Side-chain substitutions in a minibinder against FlgN

A glutamate set between a leucine and an isoleucine, on successive turns of one helix, marked the binding site on the flagellar protein FlgN from Priestia. The binder was a helical miniprotein of 69 residues. Every structure and every effect on binding described here was computed, not measured.

Target sequence: MNVQEIQTILEKQVTLHKSLSVIVKEKTNFIIKQDVKALTASLQKEQSHIAAISALETKRIEAMEKSGHAARSIEEIAGSFSEYSILIPFQKQLIDIIQDIKYANDLNNQLLTQSLQLIHTELDLLVPSKRENSFNYTKTNNRSFQSNSIFNSKA

Starting binder: SEKKLEKFFKNPRTRAILIRIIAFRNAVINAMISSYILGDDDGDSKKKLKSLLKRLEKYYKIFLKELKK

Predicted structure:
């Protein structure tokens, strides 16, 4: 009990993160091609993977608590108990995959930012020139453009 | 819903909203997977990240309802 259980959980996490990495890297092409269908399908696949990863992380925490190692890192435990050193390669593998996912998501966000800049240019061309309207005293403040304020994000 | 997404994507305002949702979601996913491996196990950070993902899903659903109008 229960290095084996923790190892099995980490192996499943490696598999799930590798699969997520593929999905995230495929999104790059969908963003470039503006393939809305494929992009929406990717969101659904990502959500499923995140749910599975979250469930496995809960199981890993529970297994660590049962082994008397609550709230300790694998690195800390392996330093104290040599039988746990078998987990270190899996943790290193996960760190590498997570860094790959982060890099791919950061690249995707750079492309999405460029898309937003092009859309803002498109909207500027569609907005009428700022000529004064002759009927001023209508309820002109009922204008419903609030799209930018919903997320307020600057990643 | 495919037809709604195509019409939705033609409009630059609604397209910009969708793109912002996706970009913000990407950032939250990065933070969450980093928290699971590199963070401590107290669960407070994980709770906050799960809450952010739930909020993003809620905003996405509200956004789809606005599209139907």
């Amino acid at each position: 009990m229960n290095v084996q259980e923790i190892q099995t959980i980490l192996e499943k996490q490696v598999t799930l993160h590798k699969s997520l990495s593929v999905i995230v890297k495929e999104k790059t092409n969908f963003i470039i091609k503006q393939d809305v269908k494929a992009l929406t399908a990717s969101l659904q696949k990502e959500q499923s993977h995140i749910a599975a990863i979250s469930a496995l992380e809960t199981k890993r925490i529970e297994a660590m608590e049962k082994s008397g190692h609550a709230a300790r890192s694998i690195e800390e435990i392996a330093g104290s108990f040599s039988e746990y050193s078998i987990l270190i390669p899996f943790q290193k593998q996960l760190i590498d995959i997570i860094q790959d996912i982060k890099y791919a998501n950061d690249l995707n966000n750079q492309l999405l930012t460029q898309s937003l800049q092009l859309i803002h240019t498109e909207l500027d061309l569609l907005v009428p020139s700022k000529r004064e309207n002759s009927f001023n005293y209508t309820k002109t403040n009922n204008r419903s453009f609030q799209s930018n304020s919903i997320f307020n994000s600057k990643a | 819903s495919e037809k709604k997404l195509e019409k939705f994507f033609k409009n630059p305002r609604t397209r910009a909203i969708l793109i912002r949702i996706i970009a913000f979601r990407n950032a939250v996913i990065n933070a969450m997977i980093s928290s699971y491996i590199l963070g401590d196990d107290d669960g407070d950070s994980k709770k906050k990240l799960k809450s952010l993902l739930k909020r993003l899903e809620k905003y996405y659903k509200i956004f789809l309802k606005e599209l139907k109008k």

The binder's first helix made most of the interface, running from target L123 at one end, past N109 and E46, to I98 and E57 at the other. Each candidate was made from the current lead, initially the starting binder, and compared with it. Substituted positions always belong to the binder.

1. R to E at position 20, Y to E at position 36 and Y to F at position 60 left computed binding about level. E20 still rested on target L116. E36 exchanged a hydrogen bond to target S54 for one to H17, but sat near the like-charged E57. On the second helix, F60 reached target T40 and L43. Gains and losses may have cancelled in the shifted pose.

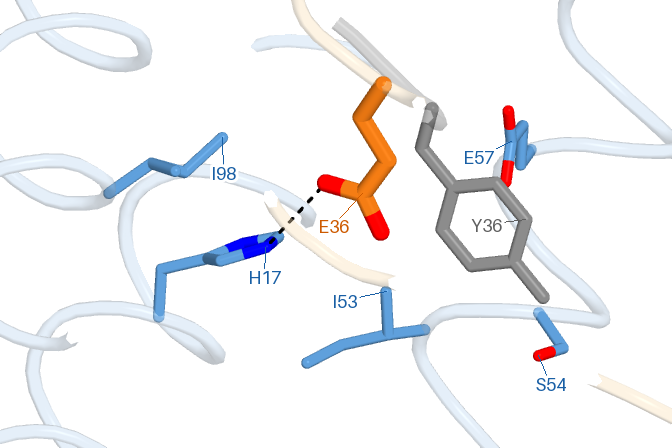
Y to E at position 36, with the old side chain gray, the new one orange, and target residues including H17, S54 and E57 blue. Here and below, any dashes link polar atoms that lie close in one sampled model; the text counts only contacts that most of the models share.

2. Combining R to K at position 15, E to N at position 57 and Y to M at position 60 made little predicted difference. K15 lost the salt bridge to target E122 but lay against V36 and I119, while M60 met target L43. The bridge appeared dispensable, or at least replaceable.

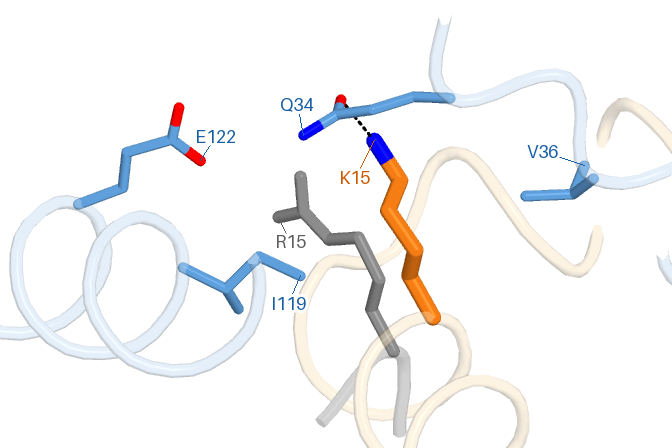
R to K at position 15, near target V36, I119 and E122.

3. A candidate with F to Y at position 9, R to F at position 15, R to Y at position 25 and E to R at position 57 was predicted to bind more weakly. Midway along the first helix, R25 had paired with target E46 and hydrogen bonded to Q47 and the L43 backbone. Tyrosine covered that surface without those bonds, a plausible cost, although F15 also gave up the bridge to target E122.

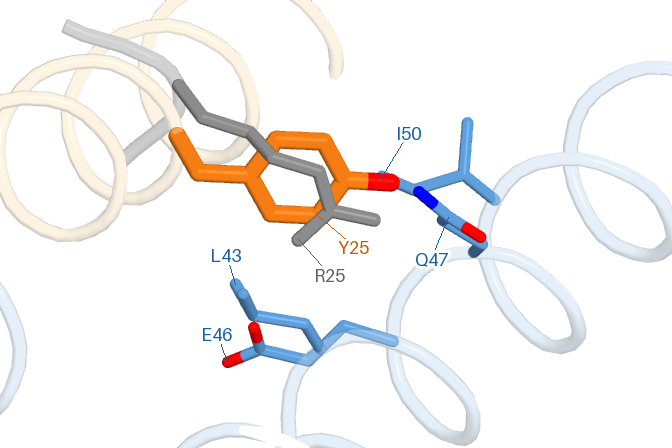
R to Y at position 25, beside target L43, E46, Q47 and I50.

4. With E to D at position 6, R to N at position 15, A to V at position 16 and Y to F at position 36, computed binding went down sharply. No reliable arrangement of the complex emerged, so the cause remained unclear. Chemically, the set removed the charge that had paired with target E122 and the hydroxyl available to target S54.

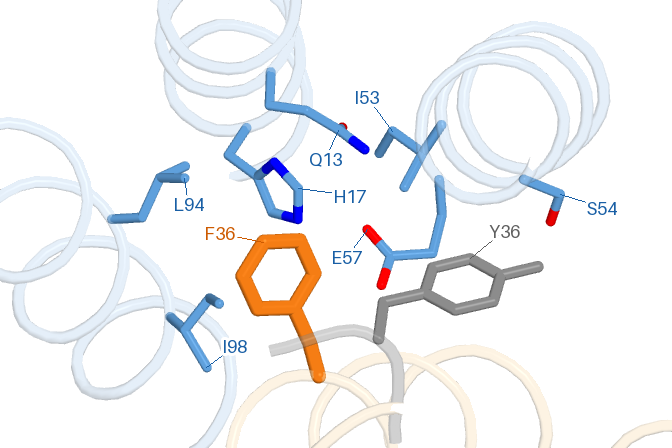
Y to F at position 36, near target H17, S54 and E57.

5. A to E at position 16, on its own, was computed to be roughly neutral. Alanine had touched target I119, whereas glutamate reached L116 and hydrogen bonded to H120. Binder A23 and Y36 each lost a hydrogen bond, perhaps offsetting the new one.

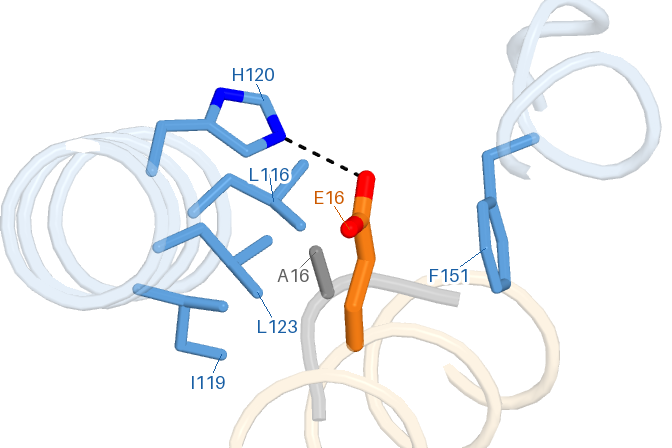
A to E at position 16, with target L116, I119 and H120.

6. E to G at position 6, R to V at position 25, N to H at position 30 and I to Y at position 33 were together computed to be strongly unfavorable. The binder could not be placed with confidence. Valine could not reproduce the salt bridge to target E46, and rings may have fitted poorly where N30 had bonded to target K102 and N105 and I33 had nestled against target I98 and I101.

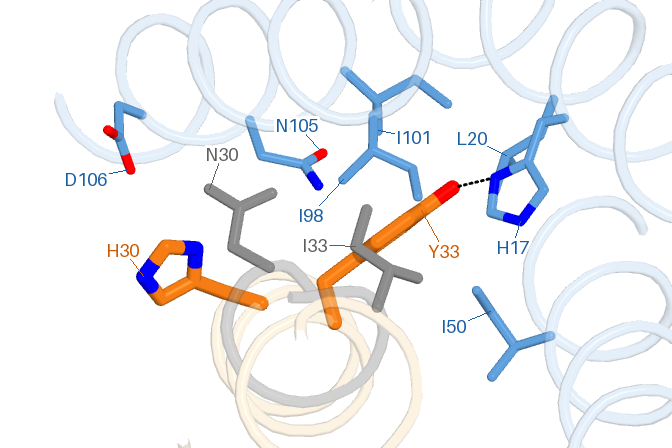
I to Y at position 33 and N to H at position 30, near target I98, I101 and N105.

7. After R to Y at position 15, N to T at position 26, S to G at position 34 and K to P at position 46, computed binding went down. T26 lost the hydrogen bonds to target K27 and N109, G34 the bond to target K102, and P46 the salt bridge to target E57. Glycine and proline also tend to destabilize helices, so several causes were possible.

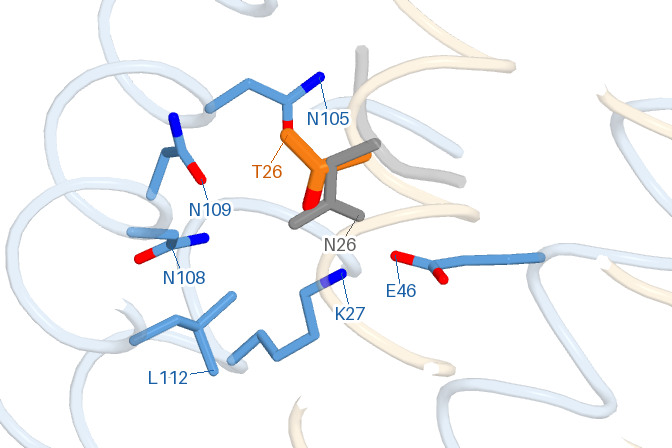
N to T at position 26, among target K27, N105 and N109.

8. The candidate carrying L to E at position 5, N to A at position 26 and I to Q at position 33 was predicted to bind far more weakly. Its placement was uncertain. It lacked the amide that had linked target K27 and N109, and had polar groups where hydrophobic ones had met target T40, I98 and I101.

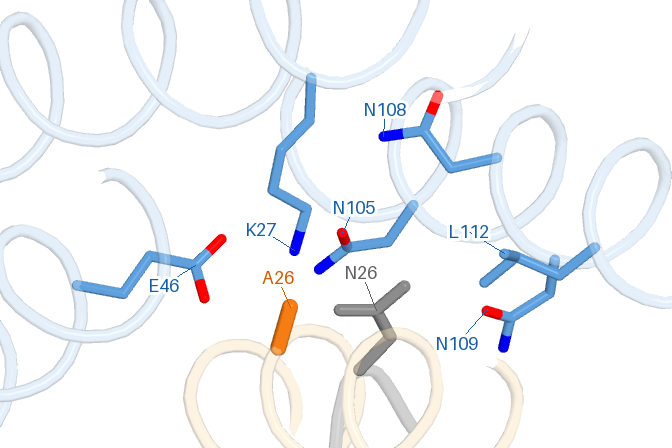
N to A at position 26, overlaid on the earlier design's pose, with target K27, N105 and N109.

9. The single substitution Y to W at position 60 made computed binding go up. Tyrosine had grazed target T40, and tryptophan only brushed L43, so direct contact explained little. Binder I21 and R25 gained packing against target L43 and I50 respectively, suggesting that the larger ring helped seat the first helix. This candidate became the current lead.

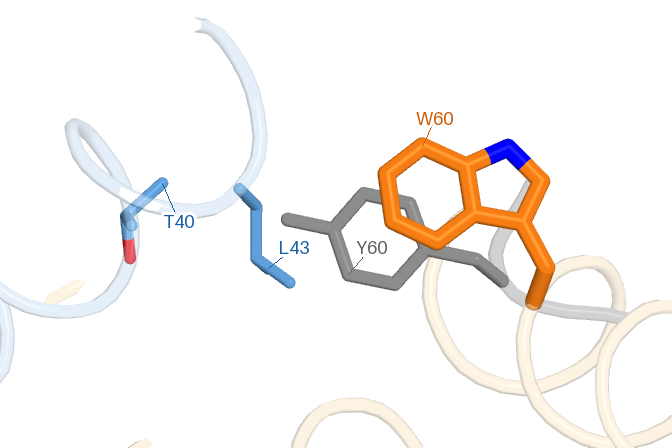
Y to W at position 60, near target T40 and L43.

10. R to A at position 15, I to K at position 22, I to L at position 29 and Y to M at position 36 sent computed binding steeply down. The binder adopted a different pose, with none of these positions in stable contact. I22 had sat among target L39, L43 and L112, where burying a lysine would probably be costly, though that change was not tested alone.

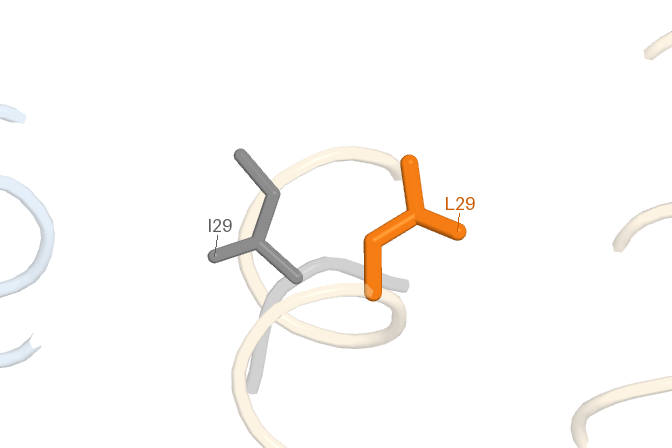
I to L at position 29, with the old binder overlaid on the new pose.

11. The combination of R to A at position 25, S to A at position 34 and L to F at position 52 was computed to be highly unfavorable. A25 scarcely reached target L43 and E46, A34 lost the hydrogen bond to target K102, and the pose moved. Position 52 stayed out of contact. As in candidate 3, losing the arginine's polar network was a likely contributor.

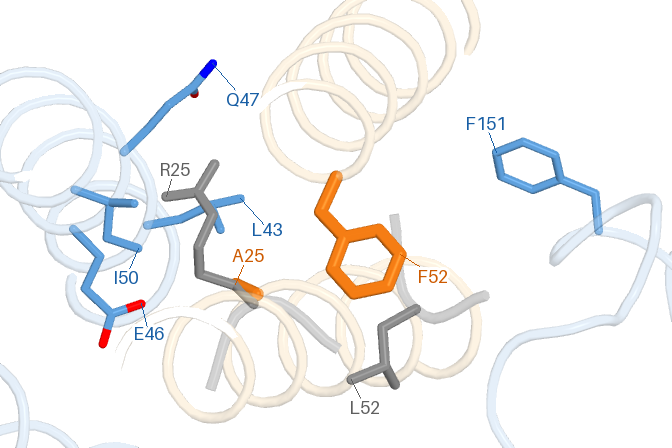
R to A at position 25 and L to F at position 52, with target L43, E46, Q47 and I50.

12. With E to K at position 6, I to L at position 33, Y to I at position 36 and F to Y at position 63, the binder was predicted to bind more tightly. L33 kept target I98 and I101 and added H17, while I36 still leaned on target E57. Positions 6 and 63 made no lasting contact, so repacking near the end of the first helix was the likelier explanation. All four substitutions joined W60 in the current lead.

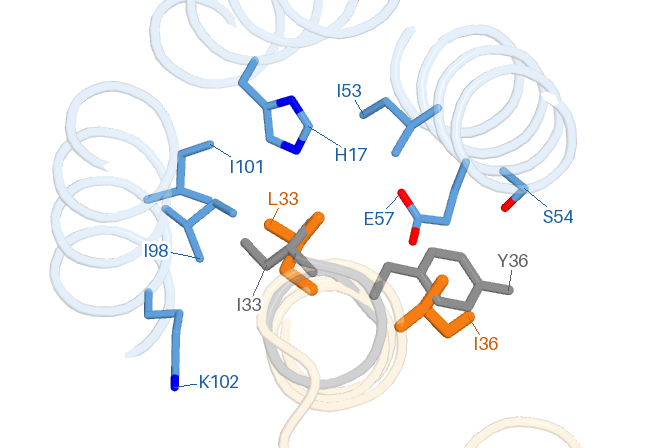
I to L at position 33 and Y to I at position 36, near target H17, E57, I98 and I101.

13. F to S at position 24, A to S at position 27, I to F at position 29 and N to D at position 30 drove computed binding far down. No dependable pose was found. The serines replaced side chains that had touched target F151, phenylalanine added bulk near target I50, and aspartate could not donate hydrogen bonds as N30 had. Any of these might have mattered.

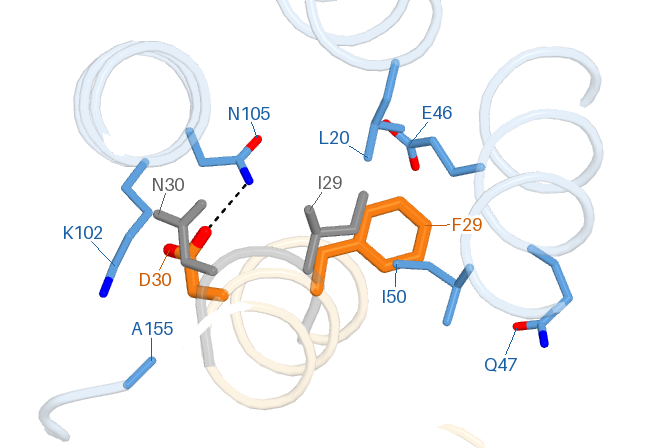
I to F at position 29 and N to D at position 30, with target E46, I50, K102 and N105.

14. By itself, A to I at position 23 was computed to be unfavorable. Isoleucine pressed against target N109 and L112, but the backbone hydrogen bond to N109 disappeared, and binder F24 and A27 parted from target F151. A small side chain seemed to let the helix approach more closely.

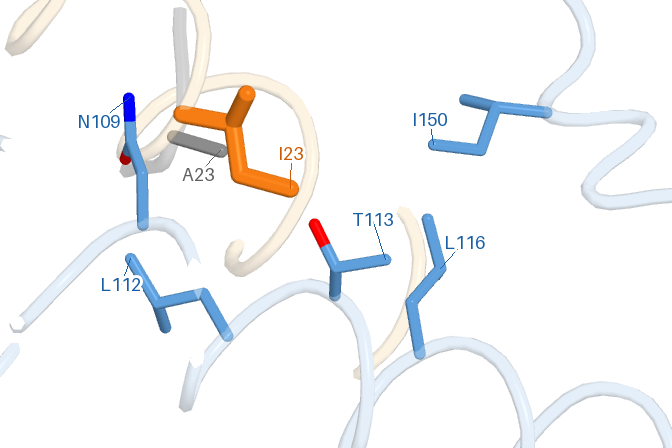
A to I at position 23, beside target N109, L112 and I150.

15. When N to E at position 26 was the only change, computed binding went down markedly. Glutamate formed a salt bridge with target K27, but also lay near the acidic E46 and lost the hydrogen bond to N109. The pose shifted, and binder A23 lost its own bond to target N109. Repulsion and broken hydrogen bonds apparently outweighed the new ion pair.

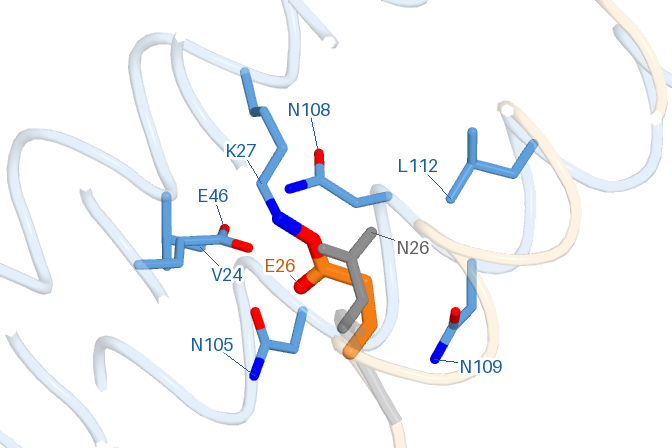
N to E at position 26, among target K27, E46 and N109.

16. F to W at position 9, I to M at position 19 and S to D at position 34 gave a candidate predicted to bind more weakly. Yet W9 added target K37, M19 reached target Q34 and L39, and D34 paired with target K102. These contacts did not explain the decline, although losses elsewhere, including the bond from binder A23 to target N109, may have contributed.

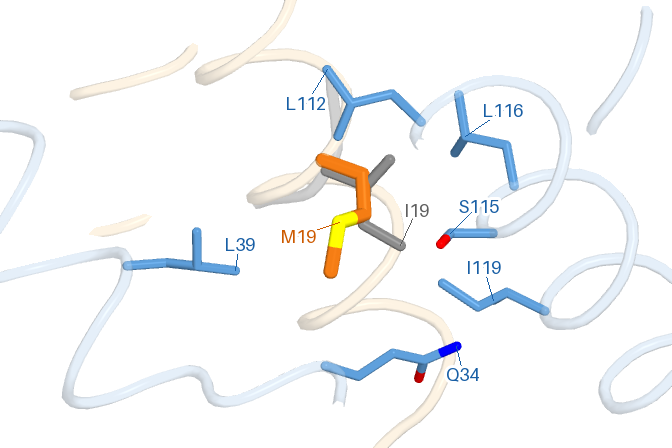
I to M at position 19, near target Q34, L39, L112 and L116.

17. For P to V at position 12, N to Q at position 30, Y to F at position 59 and Y to L at position 63, computed binding went down. Q30 kept a hydrogen bond to target N105 but lost those to D106 and the K102 backbone, and V12 no longer touched target E122. The longer amide may have been out of register in the shifted pose.

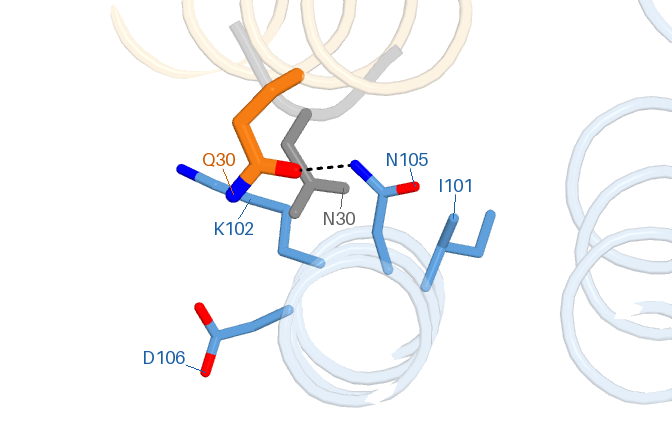
N to Q at position 30, with target K102, N105 and D106.

18. F to Y at position 8, P to R at position 12 and T to L at position 14 were jointly computed to be favorable. Position 8, previously disengaged, now hydrogen bonded to target E122 and lay against L126. R12 took over the salt bridge to target E122 from binder R15, while binder F9 moved onto target L123, L126 and V127. L14 made no stable contact, though replacing proline and threonine may have steadied the helix. All three substitutions were kept.

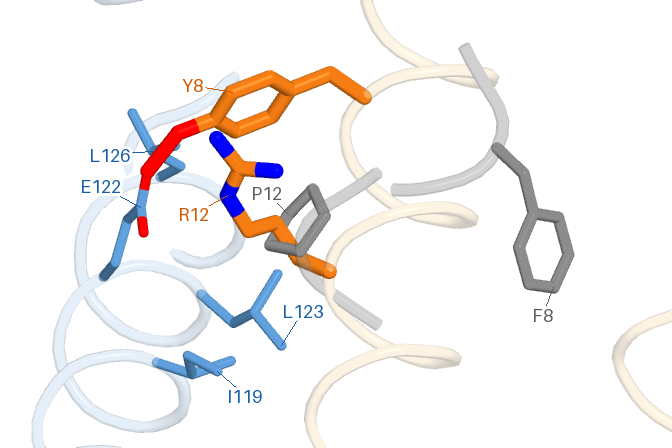
P to R at position 12 and F to Y at position 8, near target E122, L123 and L126.

Candidate 18 was the best design overall, carrying forward the substitutions of candidates 9 and 12. It had a confidently modelled interface and was predicted to bind far more tightly than the starting binder.

Final binder: SEKKLKKYFKNRRLRAILIRIIAFRNAVINAMLSSIILGDDDGDSKKKLKSLLKRLEKYWKIYLKELKK

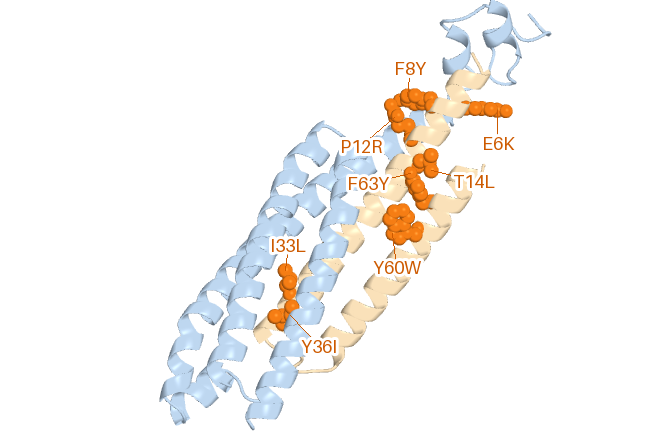
The final complex, with the target pale blue, the binder pale orange and side chains that differ from the start as orange spheres.

The predictions favored a long binder helix with a polar center. That meant arginine at position 25 for target E46 and Q47, asparagine at 26 for target K27 and N109, asparagine at 30 for target K102, N105 and D106, and a small alanine at 23. Only positions 23 and 26 among these were tested singly. On either side, they favored aliphatic packing, with binder I19 and I22 near target L112, binder I29 on target I50, and binder L33 on target I98 and I101. Tryptophan was favored at position 60, as was the set that brought binder Y8 and R12 to target E122. Positions 15, 16 and 20 tolerated some change. The predictions argued against bulk at 23 and negative charge at 26 and, less directly, against removing the arginine at 25, altering the asparagine at 30 or putting polar side chains at 22 and 33.